# Editing a nanobody against a Streptomyces condensation domain-containing protein

The target, a condensation domain-containing protein from an unclassified Streptomyces (possibly one domain of it), is: MVWQVDVDEDLDVDAFRDAWSQVMRRHPILRTSFWGTESNDGYQLVWDDARVPLEVEDWRSRTPEAQQERLQEYLQQDRSKGFDPQDMPQWRLLLVRTADDRHQIVWSAHHAVLDGWSLSLILNDVV

The starting binder, a 122-residue nanobody, is: QVQLVESGGGSAQPGGSLRLSCAVSGSDFLDGKYGWFRQAPGKQRELVARINVLLGTKNYADSVKGRFTISRDNGWNTVYLQSNSLKPEDSAVYYCNVAAADPSTGERYNYWGQGTQVTVSS

The predicted pose of the binder on its target:
Amino acid sequence: MVWQVDVDEDLDVDAFRDAWSQVMRRHPILRTSFWGTESNDGYQLVWDDARVPLEVEDWRSRTPEAQQERLQEYLQQDRSKGFDPQDMPQWRLLLVRTADDRHQIVWSAHHAVLDGWSLSLILNDVV
Amino acid sequence: QVQLVESGGGSAQPGGSLRLSCAVSGSDFLDGKYGWFRQAPGKQRELVARINVLLGTKNYADSVKGRFTISRDNGWNTVYLQSNSLKPEDSAVYYCNVAAADPSTGERYNYWGQGTQVTVSS
């Protein structure tokens, strides 16, 4: 799921990461892994200490066409990587600066996260 | 329950500055948008500035862009409006607002403060 975000000022990456850290603290589903799925007696493990899975890139030196190619490459790699259900977290973020006043956000999540937590309720009111 | 308390209002001369503060208390922080609205006598309440807590993105009314800055503290307990280059037409009651949703339940929230008066005189 990809959003483009226009800002009047440079987006503050540290404030963005801190905001997501607080969201992770408030919502245990974002700190959950899934264990024992091979035995059909699986369970969820909620982690108390978790880092925001944020990758930050700057594509301003790329042409718009090269930016689109890099995005498609990222999406293919992200889909192929998937999520190991025993790993935590079951979601990840890419934050990309595409122009001096423009960013893109790519949010990827396992469907179990999406069933219990709706990012779109928050982001649709912004975009 | 969430409570919003504004402070920092008062009188200013044209060209002056005021810093408005909105202290947020109650339950856990809500995921959503925190903002400043204002209402002058005989006019409708209007948006001045808004910040999305999750993204950190900011939006401003055209009438204040370049003069006003919305910000928040690192603890997310306080939202500020730095109001520079004040004009008489900025005179109004300023209200803090949070419009939020619970991403787990879909429940929506909309809370308002009591307001703080800003008066810009000649």
């Amino acid at each position: 799921m990809v959003w483009q975000v226009d800002v009047d000022e440079d987006l503050d990456v540290d404030a963005f990461r801190d905001a997501w850290s607080q969201v992770m603290r408030r919502h245990p589903i974002l700190r959950t892994s899934f264990w024992g799925t091979e035995s059909n007696d699986g369970y969820q493990l909620v982690w108390d200490d978790a880092r925001v899975p944020l990758e930050v890139e700057d594509w301003r030196s790329r042409t718009p066409e090269a930016q689109q190619e890099r995005l498609q490459e990222y999406l293919q790699q992200d889909r192929s990587k998937g999520f190991d259900p025993q790993d935590m977290p079951q979601w990840r973020l890419l934050l990309v600066r595409t122009a001096d006043d423009r960013h893109q956000i790519v949010w990827s999540a396992h469907h179990a996260v999406l069933d219990g937590w709706s990012l779109s309720l928050i982001l649709n009111d912004v975009v | 329950q969430v409570q919003l308390v504004e402070s920092g209002g008062g009188s200013a001369q044209p060209g002056g500055s005021l810093r408005l503060s909105c202290a947020v208390s109650g339950s856990d922080f809500l995921d959503g948008k925190y903002g400043w609205f204002r209402q002058a006598p005989g006019k409708q309440r209007e948006l001045v500035a808004r910040i999305n807590v999750l993204l950190g993105t900011k939006n401003y009314a055209d009438s204040v862009k370049g003069r006003f800055t919305i910000s928040r503290d690192n603890g997310w307990n306080t939202v500020y409006l730095q109001s520079n280059s004040l004009k008489p037409e900025d005179s109004a009651v300023y209200y803090c607002n949070v419009a939020a949703a619970d991403p787990s339940t879909g429940e929506r929230y909309n809370y308002w403060g009591q307001g703080t008066q800003v008066t810009v005189s000649s």

The site is largely helical, mixing hydrophobic target residues such as Trp20, Val23 and Ile122 with charged ones such as Arg26 and Asp125. All three binding loops, CDR1 to CDR3, reach it. Numbering is sequential along each chain and follows no antibody scheme. Nothing here is measured in a lab: the structures are predicted, and each outcome is judged from the modelled interface.

## V53I

The CDR2 edit V53I leaves predicted binding about the same and is not kept. Valine and isoleucine both merely graze the target's Ala19, so the extra carbon seems to find little to pack against.

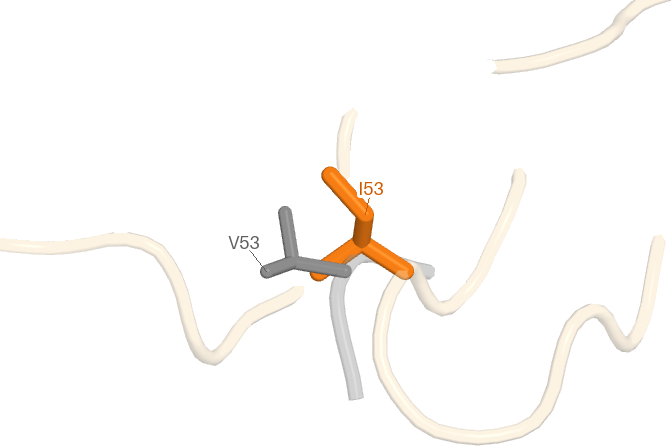
V53I, with no target residue near enough to draw; close-ups show old side chains in gray, new ones in orange and target residues in blue. Only one of the repeated predictions is pictured each time, with dashes for its possible hydrogen bonds; the text follows the consensus of the predictions, so the two can differ.

## K33Y and P103I

Combining K33Y in CDR1 with P103I in CDR3 gives weaker predicted binding, and both are dropped. Lys33 hydrogen-bonds to the backbone of the target's Asp125. Pro103 packs against the target's His27, Trp117, Ser118 and Ile122, making a backbone hydrogen bond with Ser118. The mutant cannot be placed reliably, and either edit could be responsible.

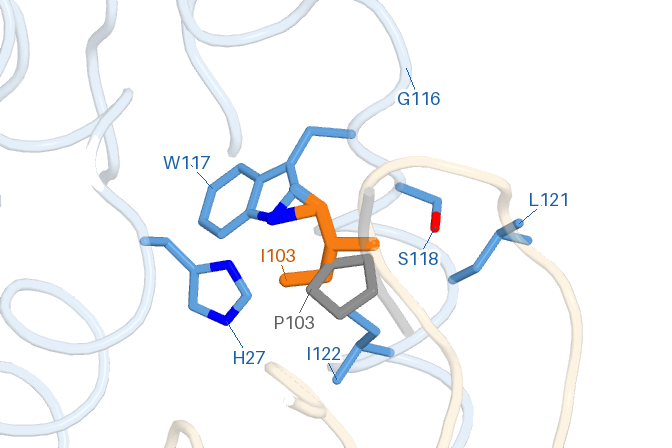
P103I beside target His27, Trp117, Ser118 and Ile122.

## T57L and P103I

With T57L in CDR2 alongside P103I, the nanobody is predicted to bind more weakly, so neither stays. Thr57 only brushes the target's Val7, and the mutant's position is uncertain. Both pairs remove Pro103, suggesting that its rigid ring matters, though no mutant isolates that edit.

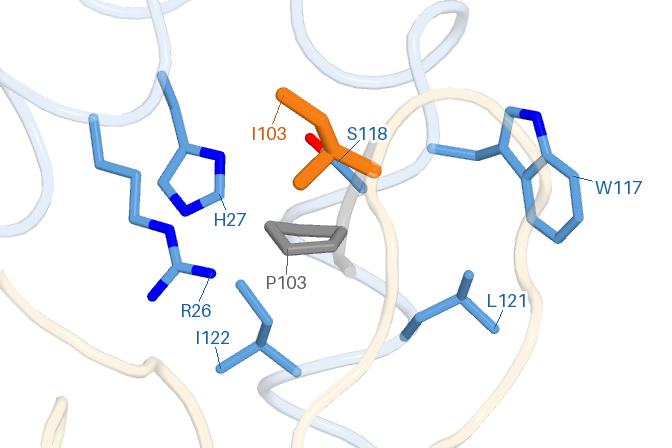
P103I with target Arg26, His27, Trp117 and Ile122.

## L55Y

Predicted binding is weaker with L55Y in CDR2, and leucine stays. It packs against the target's Phe16 and Leu123, whereas the mutant has no dependable modelled position. A larger, hydroxyl-bearing ring may fit this hydrophobic spot poorly.

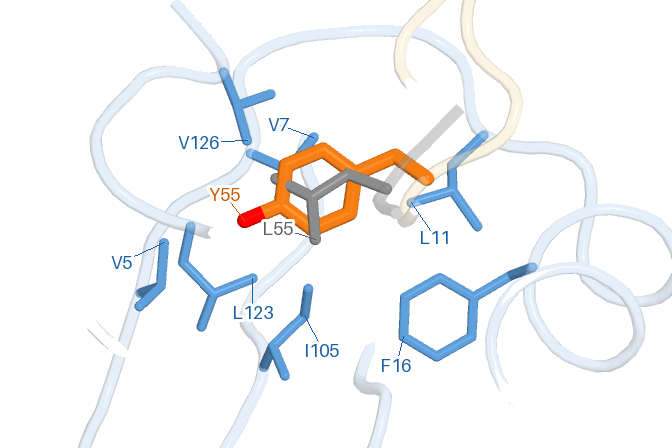
L55Y among target Val7, Phe16, Leu123 and Val126.

## K58N

The K58N mutant, edited in CDR2, is predicted to bind more tightly and becomes the best design so far. Lys58 hardly reaches the target's Glu9, and Asn58 makes no consistent contact. Elsewhere, binder Lys33 and Leu54 gain the target's Val126, and Leu55 gains Val7, while Leu54 loses Val23. Any benefit therefore looks indirect.

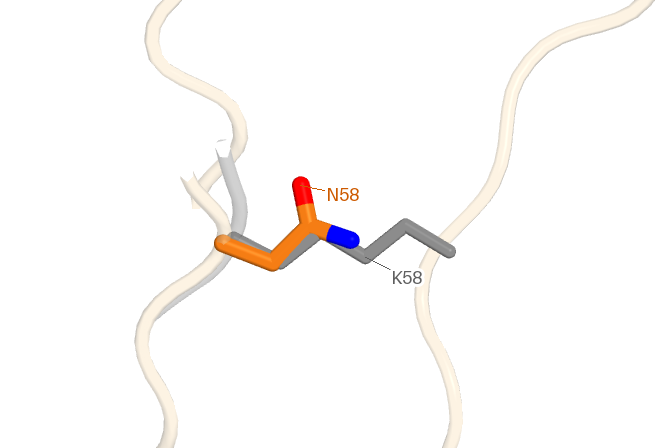
K58N, with the old binder overlaid on the new pose and no target residue near enough to draw.

## F29L and R108E

Together, F29L in CDR1 and R108E in CDR3 weaken predicted binding and are set aside. Phe29 packs on the target's Arg26, while Arg108 touches its Leu121 and forms a salt bridge with Asp125. The mutant's placement is unreliable. Glutamate could repel Asp125, but this pair cannot separate the two edits.

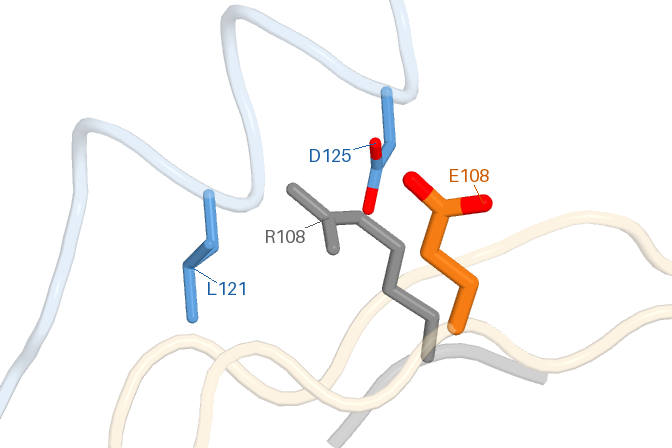
R108E overlaid on the earlier design's pose, near target Leu121 and Asp125.

## T57P

The CDR2 edit T57P makes predicted binding far weaker and is discarded. In the best design so far, Thr57 hydrogen-bonds to the target's Glu9 and packs on Leu11. No convincing complex emerges for the mutant. Proline cannot donate a hydrogen bond and may also distort the loop.

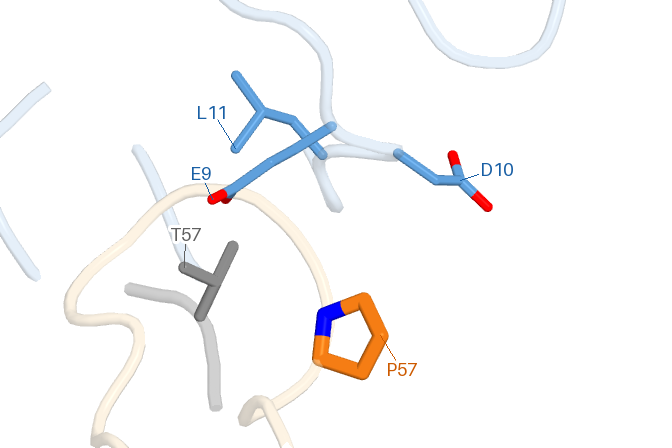
T57P overlaid on the earlier design's pose, near target Glu9, Asp10 and Leu11.

## S104L

Predicted binding is essentially unchanged by S104L in CDR3, so serine remains. Ser104 skims the target's Gly116, and leucine skims both Gly116 and Trp117. The added bulk apparently finds no pocket to fill.

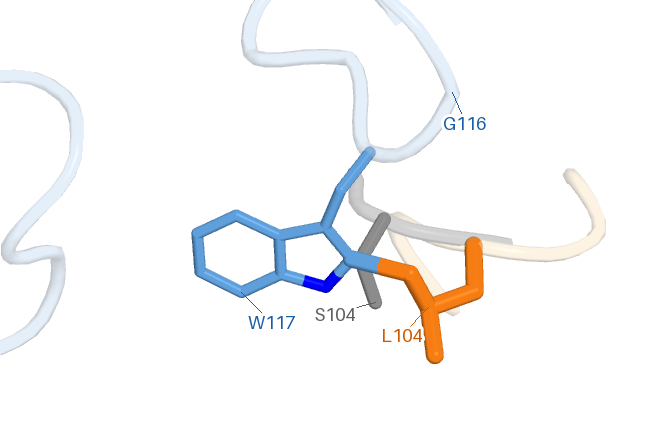
S104L near target Gly116 and Trp117.

## D31I

With D31I in CDR1, predicted binding is stronger, and the edit is carried forward. Asp31 forms a salt bridge with the target's Arg26 and a hydrogen bond with His27. Ile31 instead packs against the target's Val23, His27 and Ile122, and binder Phe29 gains Gln22 and Val23, though some packing elsewhere is lost. Covering this hydrophobic patch seems worth more than the polar bonds, which compete with water.

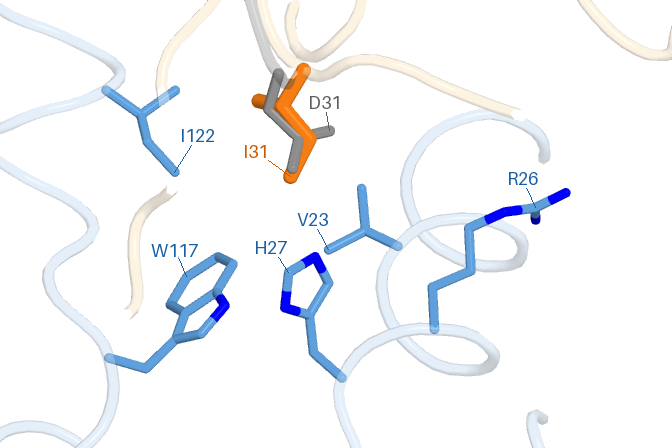
D31I among target Val23, Arg26, His27, Trp117 and Ile122.

## L54H

The L54H mutant, edited in CDR2, is predicted to bind far more weakly and is abandoned. Leu54 packs on the target's Trp20 and Ile122, and its backbone hydrogen-bonds to Trp20. With histidine, the binder's position becomes uncertain. A polar ring probably suits these nonpolar surroundings poorly.

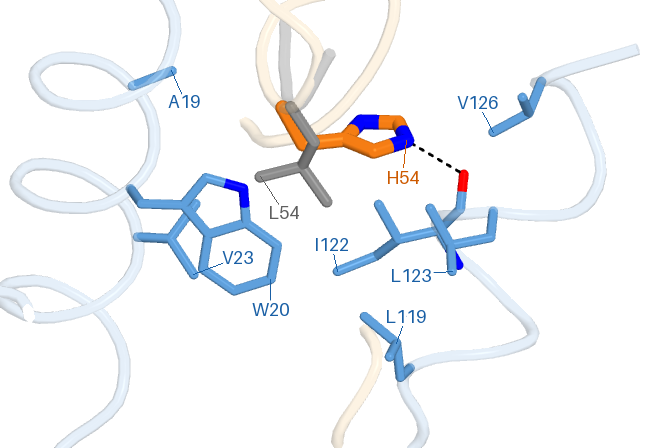
L54H surrounded by target Trp20, Val23, Ile122 and Val126.

## V53Y

V53Y in CDR2 makes no appreciable difference to predicted binding and is not retained. Where valine grazes the target's Ala19, tyrosine packs on Val23. However, binder Phe29 and Ile31 both lose Val23, so the ring may simply take over their contact.

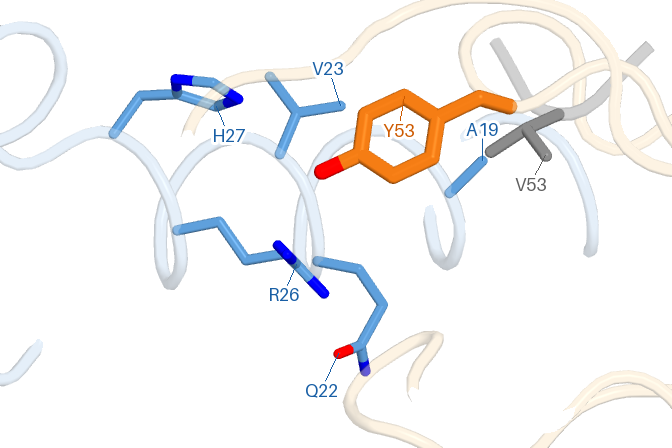
V53Y near target Ala19, Gln22 and Val23.

## R108L

Predicted binding holds steady with R108L in CDR3, and arginine stays. Leucine gives up the salt bridge to the target's Asp125 but packs against that residue, while binder Trp76 gains a hydrogen bond to the target's Gln22. The salt bridge thus appears dispensable.

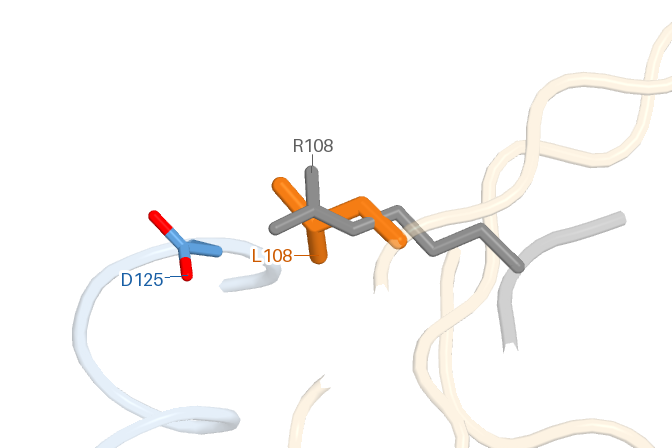
R108L beside target Asp125.

## R108K

R108K, at the same CDR3 position, strengthens predicted binding and joins the best design so far. Lysine keeps the salt bridge to the target's Asp125 and also packs against it. Binder Asn52 gains a hydrogen bond to the backbone of the target's Val126, and binder Ile31 and Leu54 trade Ile122 for Val126. Lysine may help by combining charge with packing, or through these wider shifts.

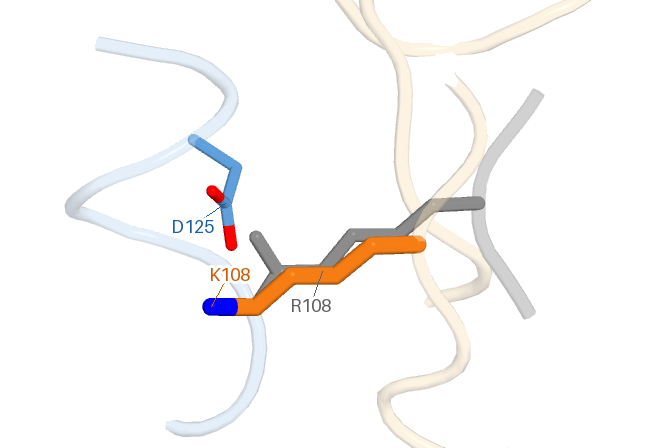
R108K beside target Asp125.

## G56A

The G56A mutant, edited in CDR2, is predicted to bind about as tightly, and glycine is retained. Gly56 lies loosely against the target's Ala15 and Ala19. Alanine packs on Ala15, but one methyl group seemingly adds too little to matter.

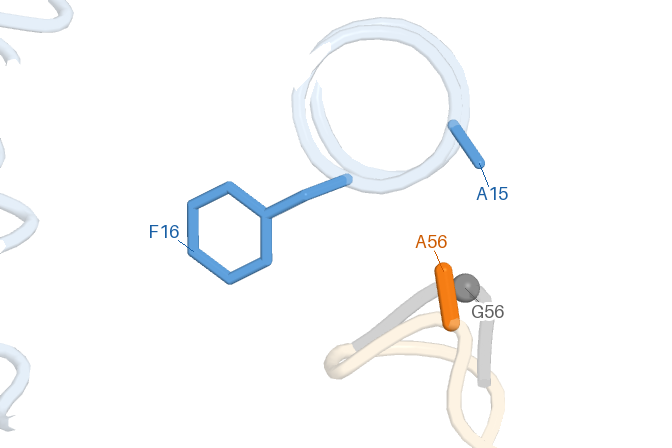
G56A near target Ala15 and Phe16.

## F29L and D102N

Pairing F29L in CDR1 with D102N in CDR3 gives stronger predicted binding, and both are kept. Leu29 preserves phenylalanine's packing on the target's Val23 and Arg26 and adds a backbone hydrogen bond to His27. Asn102, like aspartate, only brushes the target's Ile122. Binder Leu54 also gains the target's Val23 and Trp117. Neither edit can be credited alone, but the result makes R108E the likelier cause of the earlier loss.

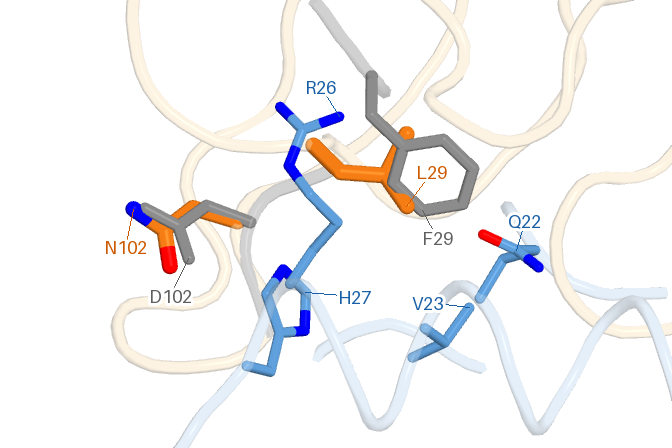
The F29L and D102N mutant, with target Gln22, Val23, Arg26 and His27.

## L54I

L54I in CDR2 leaves predicted binding level and is not adopted. Isoleucine keeps the backbone hydrogen bond to the target's Trp20 and the packing on Trp20, Trp117 and Val126, though it loses Val23. Taken with L54H, this suggests that nonpolar character matters more here than exact branching.

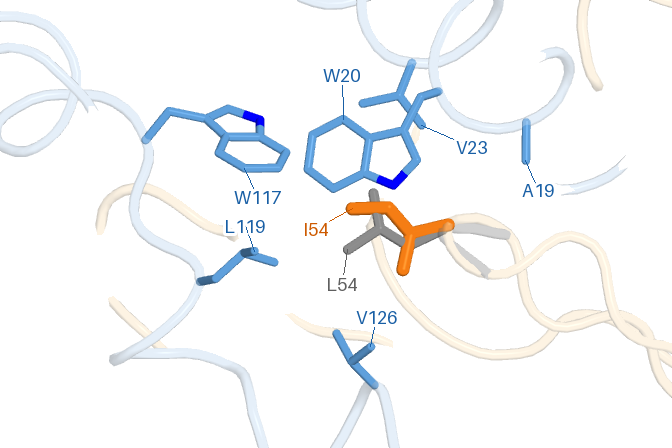
L54I among target Trp20, Val23, Trp117 and Val126.

## L55I

With L55I in CDR2, the nanobody is predicted to bind more weakly, so leucine stays. Both side chains pack on the target's Val7 and Phe16, but isoleucine exchanges Val126 for Leu11. Binder Leu29 also loses its hydrogen bond to the target's His27, and Leu54 loses Trp117. Since tyrosine also weakens predicted binding, this position seems sensitive to shape.

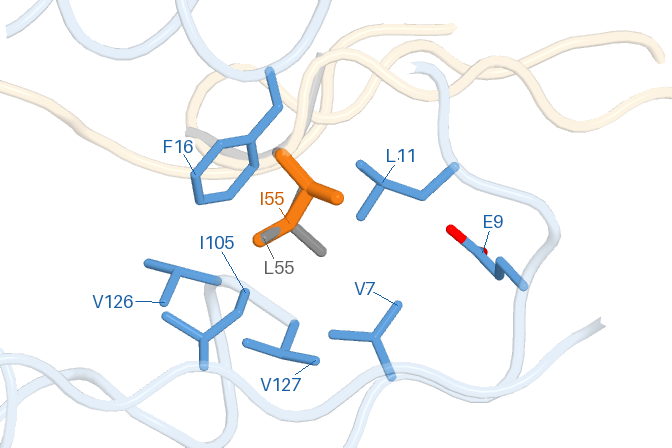
L55I among target Val7, Leu11, Phe16 and Val126.

## What this target wants from a binder

The best design overall carries F29L, D31I, K58N, D102N and R108K, and is predicted to bind far more tightly than the start, with a confidently modelled interface: QVQLVESGGGSAQPGGSLRLSCAVSGSDLLIGKYGWFRQAPGKQRELVARINVLLGTNNYADSVKGRFTISRDNGWNTVYLQSNSLKPEDSAVYYCNVAAANPSTGEKYNYWGQGTQVTVSS

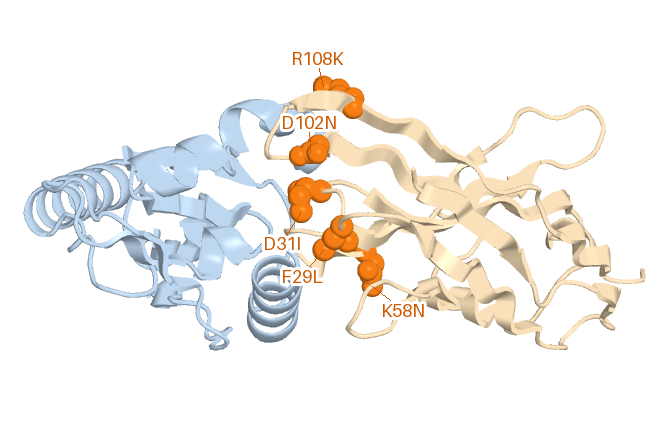
The final complex, with the target in pale blue, the binder in pale orange and side chains that differ from the start as orange spheres.

The predictions favor aliphatic side chains over the target's hydrophobic surface. Binder Ile31 covers Val23, His27, Trp117 and Ile122, with Leu29 alongside on Val23 and Arg26. Binder position 54 takes leucine or isoleucine against Trp20, Trp117 and Val126, while position 55 prefers leucine against Val7, Phe16 and Val126. Binder Pro103, resting on His27, Trp117 and Ile122, is probably worth preserving.

Among polar residues, the predictions favor binder Thr57 facing the target's Glu9, Lys108 facing Asp125, and asparagine at 58 despite its lack of steady contact. They disfavor histidine at 54, tyrosine or isoleucine at 55, proline at 57 and, less certainly, glutamate at 108. The larger side chains tried at 53, 56 and 104 bring no predicted gain.